Scientist: The target is L-threonylcarbamoyladenylate synthase from Thermoprotei, possibly a single domain of it: MVNVRVIRYRERALRDIVSEVVRVLEEGGVVILPTDTCYGLAADATSREAVAKVFEVKHRPWSKPVSIFLDSVDAVRRFFVIDEVAKRALKLLPGYVTLILRLKSGIKLPRGVMGRGGCVGVRVSPHPLPRAIVESLGRPITATSANRSGKPPIYEAAEAAKQLPEADLVVDAGALPRIPPSTVIDLTIKPPRILRIGPVPPSLVKRVLGTDVRT

The starting design is a 63-residue minibinder: MTNKELARKLVQEQLAKFRGGKDHSPKALNRAYMELARILARNGLSSQEIIDALEDFVELVEQ

Co-folded model of the target and the binder:
């Protein structure tokens, strides 16, 4: 049985939906919401307690950090060290890609988001909801799939809510198009490495980066 | 029509649209493949079928 609060996603009501989600995030809650791929589990990525709840809800090992959503390429430039290859990679954003980049000196994010050496996975979603939430919250949110760790991605809100009953809010957009999870590119090593092949093909990654790319 | 035949058709349609446009930059290619991904997903192709079709699209653009 799903006892979690559910609100329906409509593009016409984006502002009201964002306001409700932000209220839950500010309280340290976690939200199941639609993204450009599968349903995601969003929390305030700057809150140690909120991030810990994401790991508890997903049964996720701490050895597997979660990525973040930012609302723009400009925000990516503000948070991260951008070398020449990374600069070219920004042309893939917004997109079905996660870029692993190193945080600028002096910026810290909690355990579970920030990996070794300040490495963090970052996305700028083609979907308007995550971008609008980050813009309104003024802080990054977690970018992780709304499923138990090791389970396949979920594209229906009711299924996600059933699997993750500890979520504080569900934003229900019905059945999402089954676009595979993002391509993950590690830009913190030379040459860059594709850690997961998703909708951004390796040939496009290589073309855009203009350099060797390990798979 | 099989999913494989449908994917080929959708890839060829997107390729024609991309080549017929004026902007062939990496950013334009990024937008074109994302549009194709949504089209493939809405037509019920599996994750692997979508990934394969997107690779085919990019390879054909490179020709």
């Amino acid at each position: 049985m799903v006892n979690v609060r559910v609100i329906r996603y409509r593009e016409r009501a984006l502002r009201d939906i964002v306001s409700e989600v932000v209220r839950v995030l500010e309280e340290g809650g976690v939200v199941i919401l639609p993204t450009d791929t599968c349903y995601g589990l969003a929390a305030d990525a700057t809150s140690r307690e909120a991030v810990a709840k994401v790991f508890e809800v997903k049964h996720r090992p701490w050895s597997k950090p979660v990525s973040i959503f930012l609302d723009s390429v400009d925000a990516v430039r503000r948070f991260f060290v951008i070398d020449e290859v990374a600069k070219r990679a920004l042309k893939l954003l917004p997109g079905y890609v996660t870029l692993i980049l190193r945080l600028k000196s002096g910026i810290k994010l909690p355990r579970g988001v920030m990996g070794r050496g300040g490495c963090v996975g970052v996305r700028v979603s083609p979907h308007p909801l995550p971008r609008a939430i980050v813009e309104s919250l003024g802080r990054p949110i977690t970018a992780t799939s709304a499923n138990r760790s090791g389970k396949p991605p979920i594209y229906e809100a009711a299924e996600a809510a059933k699997q993750l009953p500890e979520a504080d809010l569900v934003v229900d957009a019905g059945a999402l198009p089954r676009i595979p999870p993002s391509t993950v590119i590690d830009l913190t090593i030379k040459p860059p490495r594709i850690l997961r092949i998703g909708p951004v093909p390796p040939s496009l990654v290589k073309r855009v980066l203009g350099t060797d790319v390990r798979t | 029509m099989t999913n494989k035949e449908l994917a080929r058709k959708l890839v060829q349609e997107q390729l024609a649209k991309f080549r017929g446009g004026k902007d062939h930059s990496p950013k334009a290619l990024n937008r074109a493949y994302m549009e194709l991904a949504r089209i493939l997903a809405r037509n019920g192709l599996s994750s692997q079928e979508i990934i394969d079709a997107l690779e085919d699209f990019v390879e054909l653009v490179e020709q």

How does it sit on the target?

Colleague: All the structures and binding effects here are predicted by computation, not measured. The binder uses its second and third helices. On helix 2, Leu29, Asn30, Tyr33, Met34 and Ala37 cover a surface that includes the target's Leu92, Tyr96 and Leu204, while Ala41 meets target Pro177 and Arg178. On helix 3, Ser47, Ile50, Ile51, Leu54, Glu55 and Val58 follow a proline-rich track from the target's Pro180, past Pro199 and Pro201, to Ser203 and Leu204. This design is our first template, and a variant takes over that role only by scoring above it.

Scientist: What does I51N do, on helix 3?

Colleague: It makes a poorer predicted binder. Ile51 rests against the target's Pro180, Ile197 and Gly198, whereas asparagine keeps only Gly198, and the binder's Tyr33 also loses contact with target Tyr96. A short polar side chain seems ill suited to bridging these nonpolar loops.

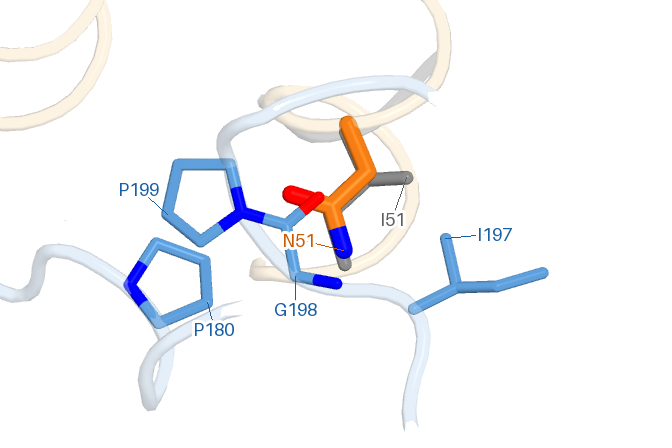
The I51N replacement, with the old side chain in gray, the new one in orange, and target Pro180, Ile197, Gly198 and Pro199 in blue. Only one of the repeated predictions is pictured each time, with dashes for its possible hydrogen bonds; a bond that most other predictions lack is treated as absent in the text.

Scientist: And V58K, further along that helix?

Colleague: That variant scores far below the template. Valine nestles among the target's Pro201, Ser203 and Leu204. Lysine retains only Leu204 and brings its positive charge near target Arg207, while binder Tyr33 again parts from target Tyr96. Lost packing and repulsion probably both contribute.

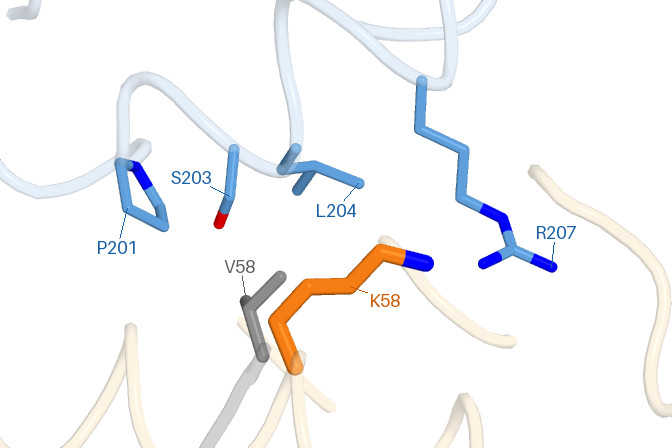
V58K beside target Pro201, Ser203, Leu204 and Arg207.

Scientist: What about I51V?

Colleague: It is a far poorer predicted binder. Valine is just one carbon smaller, yet it loses the target's Pro180 and Ile197, leaving Gly198. That suggests reach matters here, even for a nonpolar side chain. The contacts don't explain why valine fares worse than asparagine.

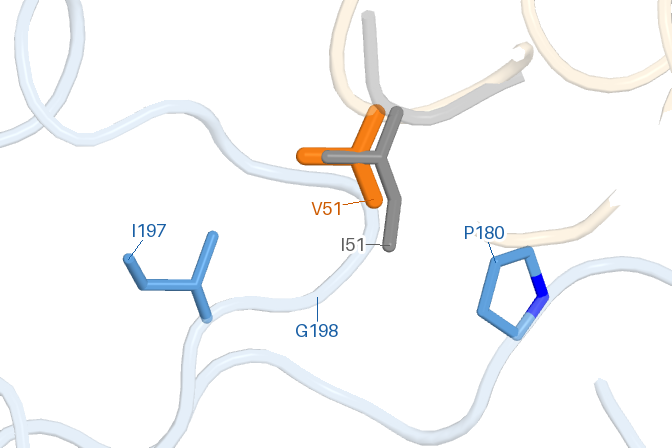
I51V with target Pro180, Ile197 and Gly198.

Scientist: How does M34Y fare, on helix 2?

Colleague: Far below the template. Methionine lies across the target's Gly95, Tyr96 and Pro126. Tyrosine adds a hydrogen bond to the backbone of target Pro94 but gives up Pro126, and the binder's neighbouring Tyr33 loses target Pro199. The rigid ring may be unable to follow the surface as a flexible chain does.

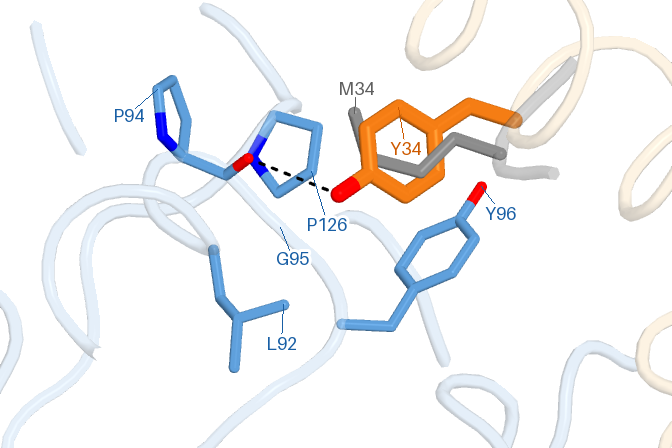
M34Y among target Pro94, Gly95, Tyr96 and Pro126.

Scientist: What happens with E62N, near the end of helix 3?

Colleague: This is a better predicted binder, and it becomes the template. Glutamate only grazes the target's Ser203 and Arg207, while asparagine forms a hydrogen bond to Arg207. A neutral amide may suit this edge of the interface, though this comparison can't separate the new bond from the change in charge.

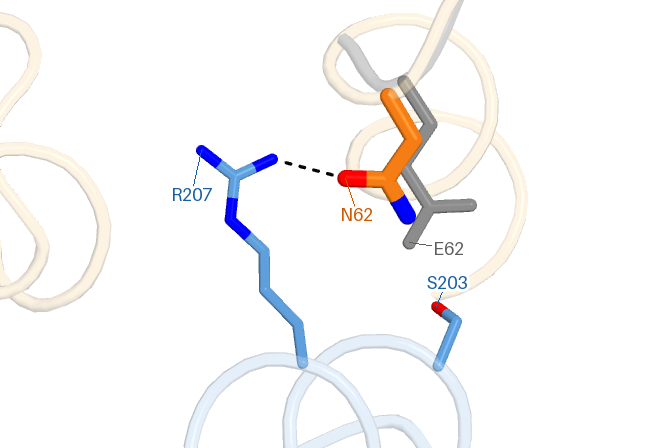
E62N near target Ser203 and Arg207.

Scientist: And L54I, in the middle of that helix?

Colleague: It scores about level with the template, so leucine stays. Both isomers touch the target's Pro199, and isoleucine also reaches Pro201. Either seems to offer enough hydrocarbon for this proline surface.

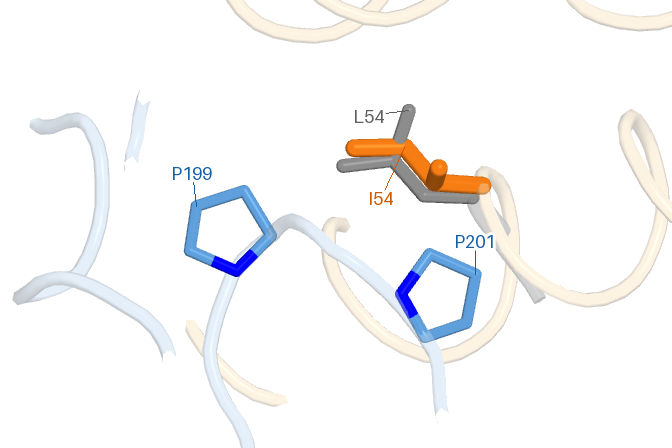
L54I against target Pro199 and Pro201.

Scientist: What does P26D do, at the start of helix 2?

Colleague: It scores above the template and is carried forward along with Asn62. Proline has only a glancing contact with the target's Lys91. Aspartate forms a salt bridge with target Arg207 and leans against Val208. The gain plausibly comes from giving a nearly idle position a charge that complements the arginine.

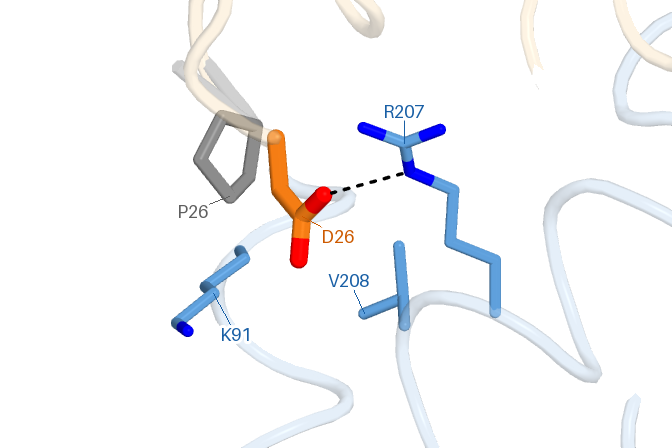
P26D with target Lys91, Arg207 and Val208.

Scientist: How about Y33W, in the middle of helix 2?

Colleague: The result is a far poorer predicted binder. Tyr33 hydrogen-bonds to the backbone of target Tyr96 and fits among that residue, Pro199, Val200 and Leu204. Tryptophan leaves Tyr96, bonding instead to the Pro199 backbone and touching Pro201. Meanwhile binder Met34 loses target Pro94 and Gly95, and binder Glu55 loses its bond to the target's Ser203 backbone. The larger ring appears to unsettle both helices' contacts.

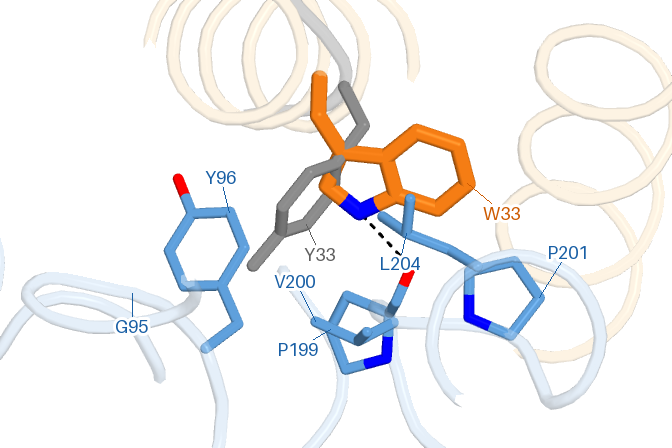
Y33W amid target Tyr96, Pro199, Val200, Pro201 and Leu204.

Scientist: Back at position 62, what does N62Q give?

Colleague: Essentially a tie, and the template keeps asparagine. Glutamine merely brushes the target's Ser203 and Arg207, without the hydrogen bond, so that bond is unlikely to account for the earlier gain. Both amides lack glutamate's charge, but the contacts don't show why that would help beside an arginine.

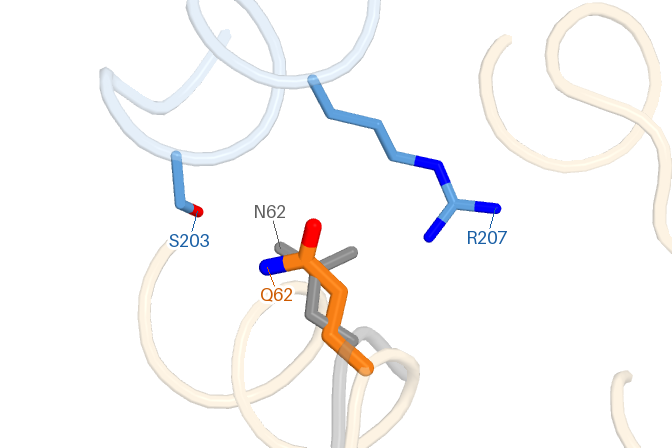
N62Q next to target Ser203 and Arg207.

Scientist: And R38Q, on helix 2?

Colleague: Predicted binding is about unchanged, so Arg38 remains. Arginine hardly engages the target's Tyr96 and Ile179, while glutamine hydrogen-bonds to the former and rests on the latter. Such a bond may do little more than replace one with water.

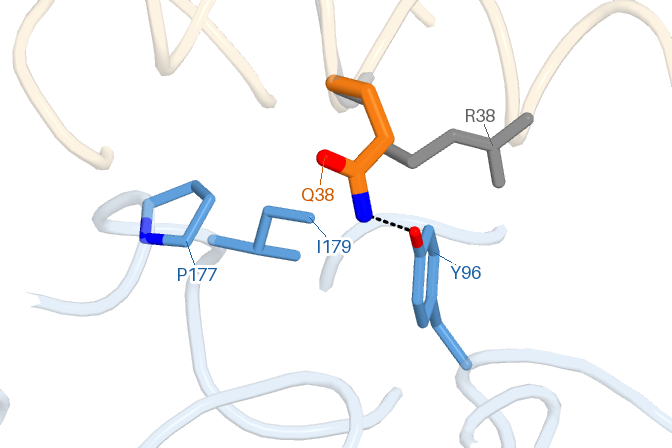
R38Q alongside target Tyr96, Pro177 and Ile179.

Scientist: What comes of I50L, early in helix 3?

Colleague: The variant is a comparable predicted binder and isn't adopted. Leucine covers the target's Pro180 as isoleucine does, suggesting that this nonpolar contact tolerates either branching pattern.

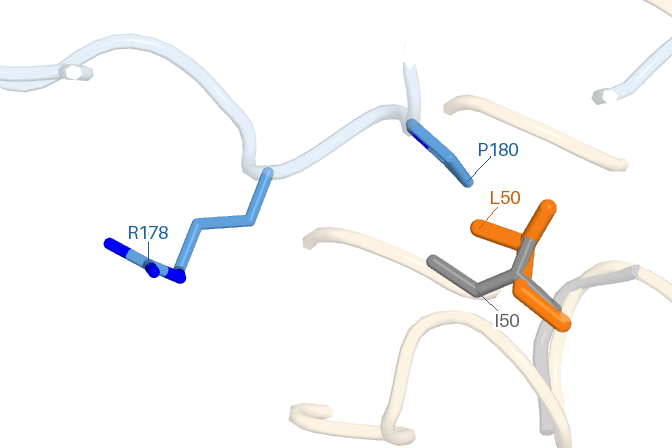
I50L by target Arg178 and Pro180.

Scientist: What about A41Y, late in helix 2?

Colleague: It falls far below the template. Tyrosine meets the target's Pro177 and Arg178 just as alanine does, but contacts disappear elsewhere: the binder's Ala37, Ile50 and Ile51 lose the target's Tyr96, Pro180 and Ile197, respectively. The likely reading is that the bulky ring props this end of the binder away from the surface.

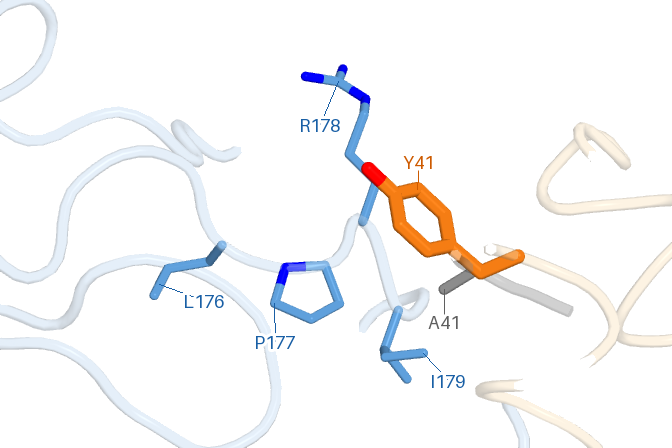
A41Y facing target Leu176, Pro177, Arg178 and Ile179.

Scientist: How does I51L compare?

Colleague: It scores on a par with the template, which retains isoleucine. Leucine holds the target's Pro180 and Gly198 and trades Ile197 for Pro199. Since valine and asparagine both lose Pro180, the position seems to need a nonpolar chain long enough to reach that ring.

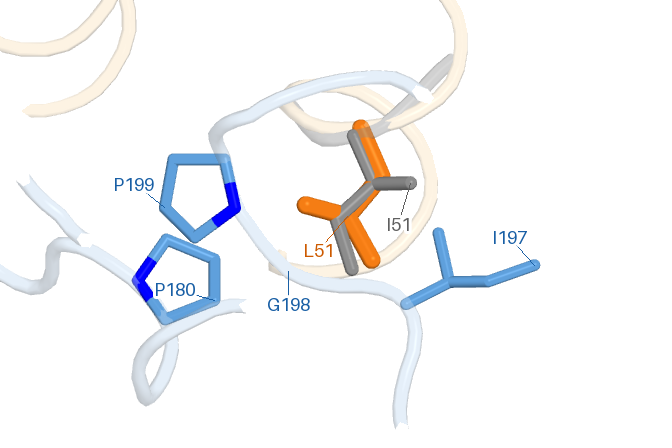
I51L among target Pro180, Ile197, Gly198 and Pro199.

Scientist: And M34V?

Colleague: That replacement gives a much poorer predicted binder. Valine keeps the target's Tyr96 and Pro126, and its backbone hydrogen-bonds to Tyr96, but methionine's contacts with Pro94 and Gly95 are gone. Binder Tyr33 shifts from target Tyr96 toward Pro201 and the backbone of Pro199 and Val200, and binder Ile51 loses target Ile197. Taken with M34Y, this suggests methionine's length and flexibility let it span the patch without disturbing its neighbour.

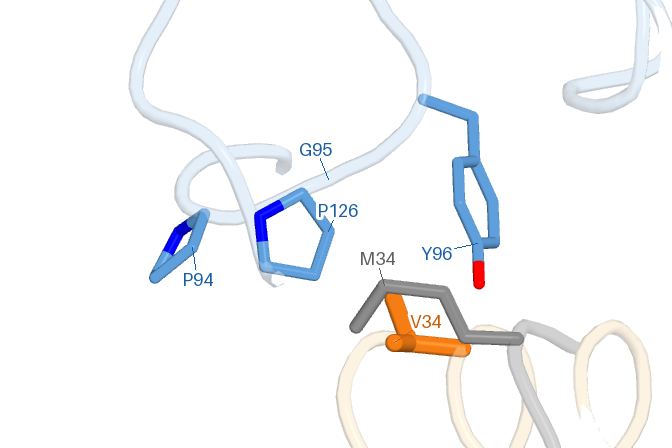
M34V with target Pro94, Gly95, Tyr96 and Pro126.

Scientist: What does N30D do, a turn earlier on helix 2?

Colleague: It scores below the template. Asn30 hydrogen-bonds to the backbone of the target's Leu92 and Pro94, whereas aspartate only skims Lys91, Leu92 and Leu204. Aspartate has a similar shape but cannot donate hydrogen bonds to backbone carbonyls, which is the probable cause. The binder's Asp26, Tyr33 and Met34 also lose some contact, although its Ala41 gains target Ile179.

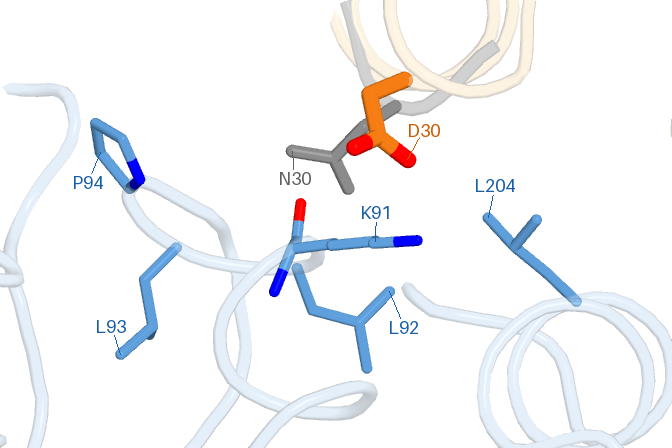
N30D near target Lys91, Leu92, Pro94 and Leu204.

Scientist: And E55Y, on helix 3?

Colleague: The variant lands far below the template. Glutamate lies against the target's Pro201 and hydrogen-bonds to both the side chain and backbone of Ser203. Tyrosine touches target Ile197, Pro201 and Pro202 and bonds to the Gly198 backbone, but abandons Ser203. Binder Ile50 and Ile51 also lose target Pro180 and Ile197, respectively. The ring's new contacts apparently can't make up for the lost polar anchor and disturbed packing.

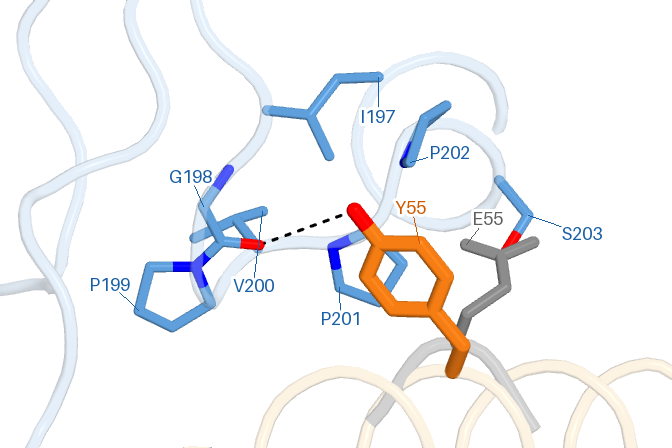
E55Y beside target Ile197, Gly198, Pro201, Pro202 and Ser203.

Scientist: Which design comes out best overall?

Colleague: The one carrying E62N and P26D. It is a far better predicted binder than the start, and its interface is modelled with confidence. Its sequence is: MTNKELARKLVQEQLAKFRGGKDHSDKALNRAYMELARILARNGLSSQEIIDALEDFVELVNQ

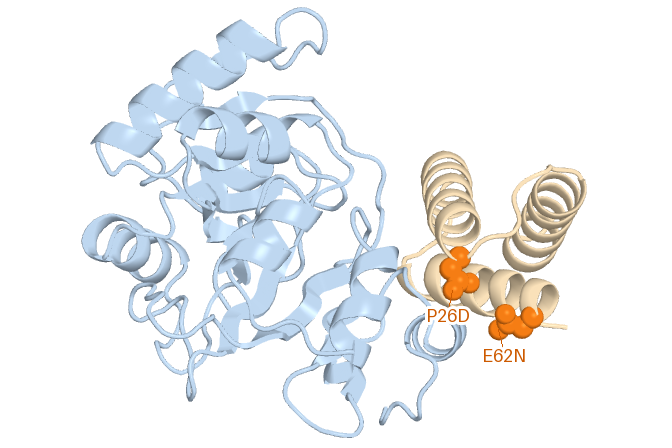
The whole final complex, with the target in pale blue, the binder in pale orange, and the side chains changed by P26D and E62N as orange spheres.

Scientist: So what does this target want from a binder?

Colleague: The predictions favor a close, largely nonpolar fit over its proline-rich loops, secured by well-placed polar groups. On the binder's helix 2, that means Asn30 as a donor to the target backbone, Tyr33 bridging target Tyr96 and Pro199, a long, flexible Met34 and a small Ala41. On helix 3, they favor isoleucine or leucine at 50, 51 and 54, Glu55 to engage target Ser203, and a compact nonpolar Val58. Around target Arg207, they prefer aspartate at binder position 26 and a neutral amide at 62, while position 38 accepts arginine or glutamine.

They disfavor tryptophan at binder position 33, tyrosine at 34, 41 or 55, shorter side chains at 34 or 51, aspartate at 30, and lysine at 58. New local contacts are a poor guide on their own, because a replacement can gain them while costing its neighbours theirs.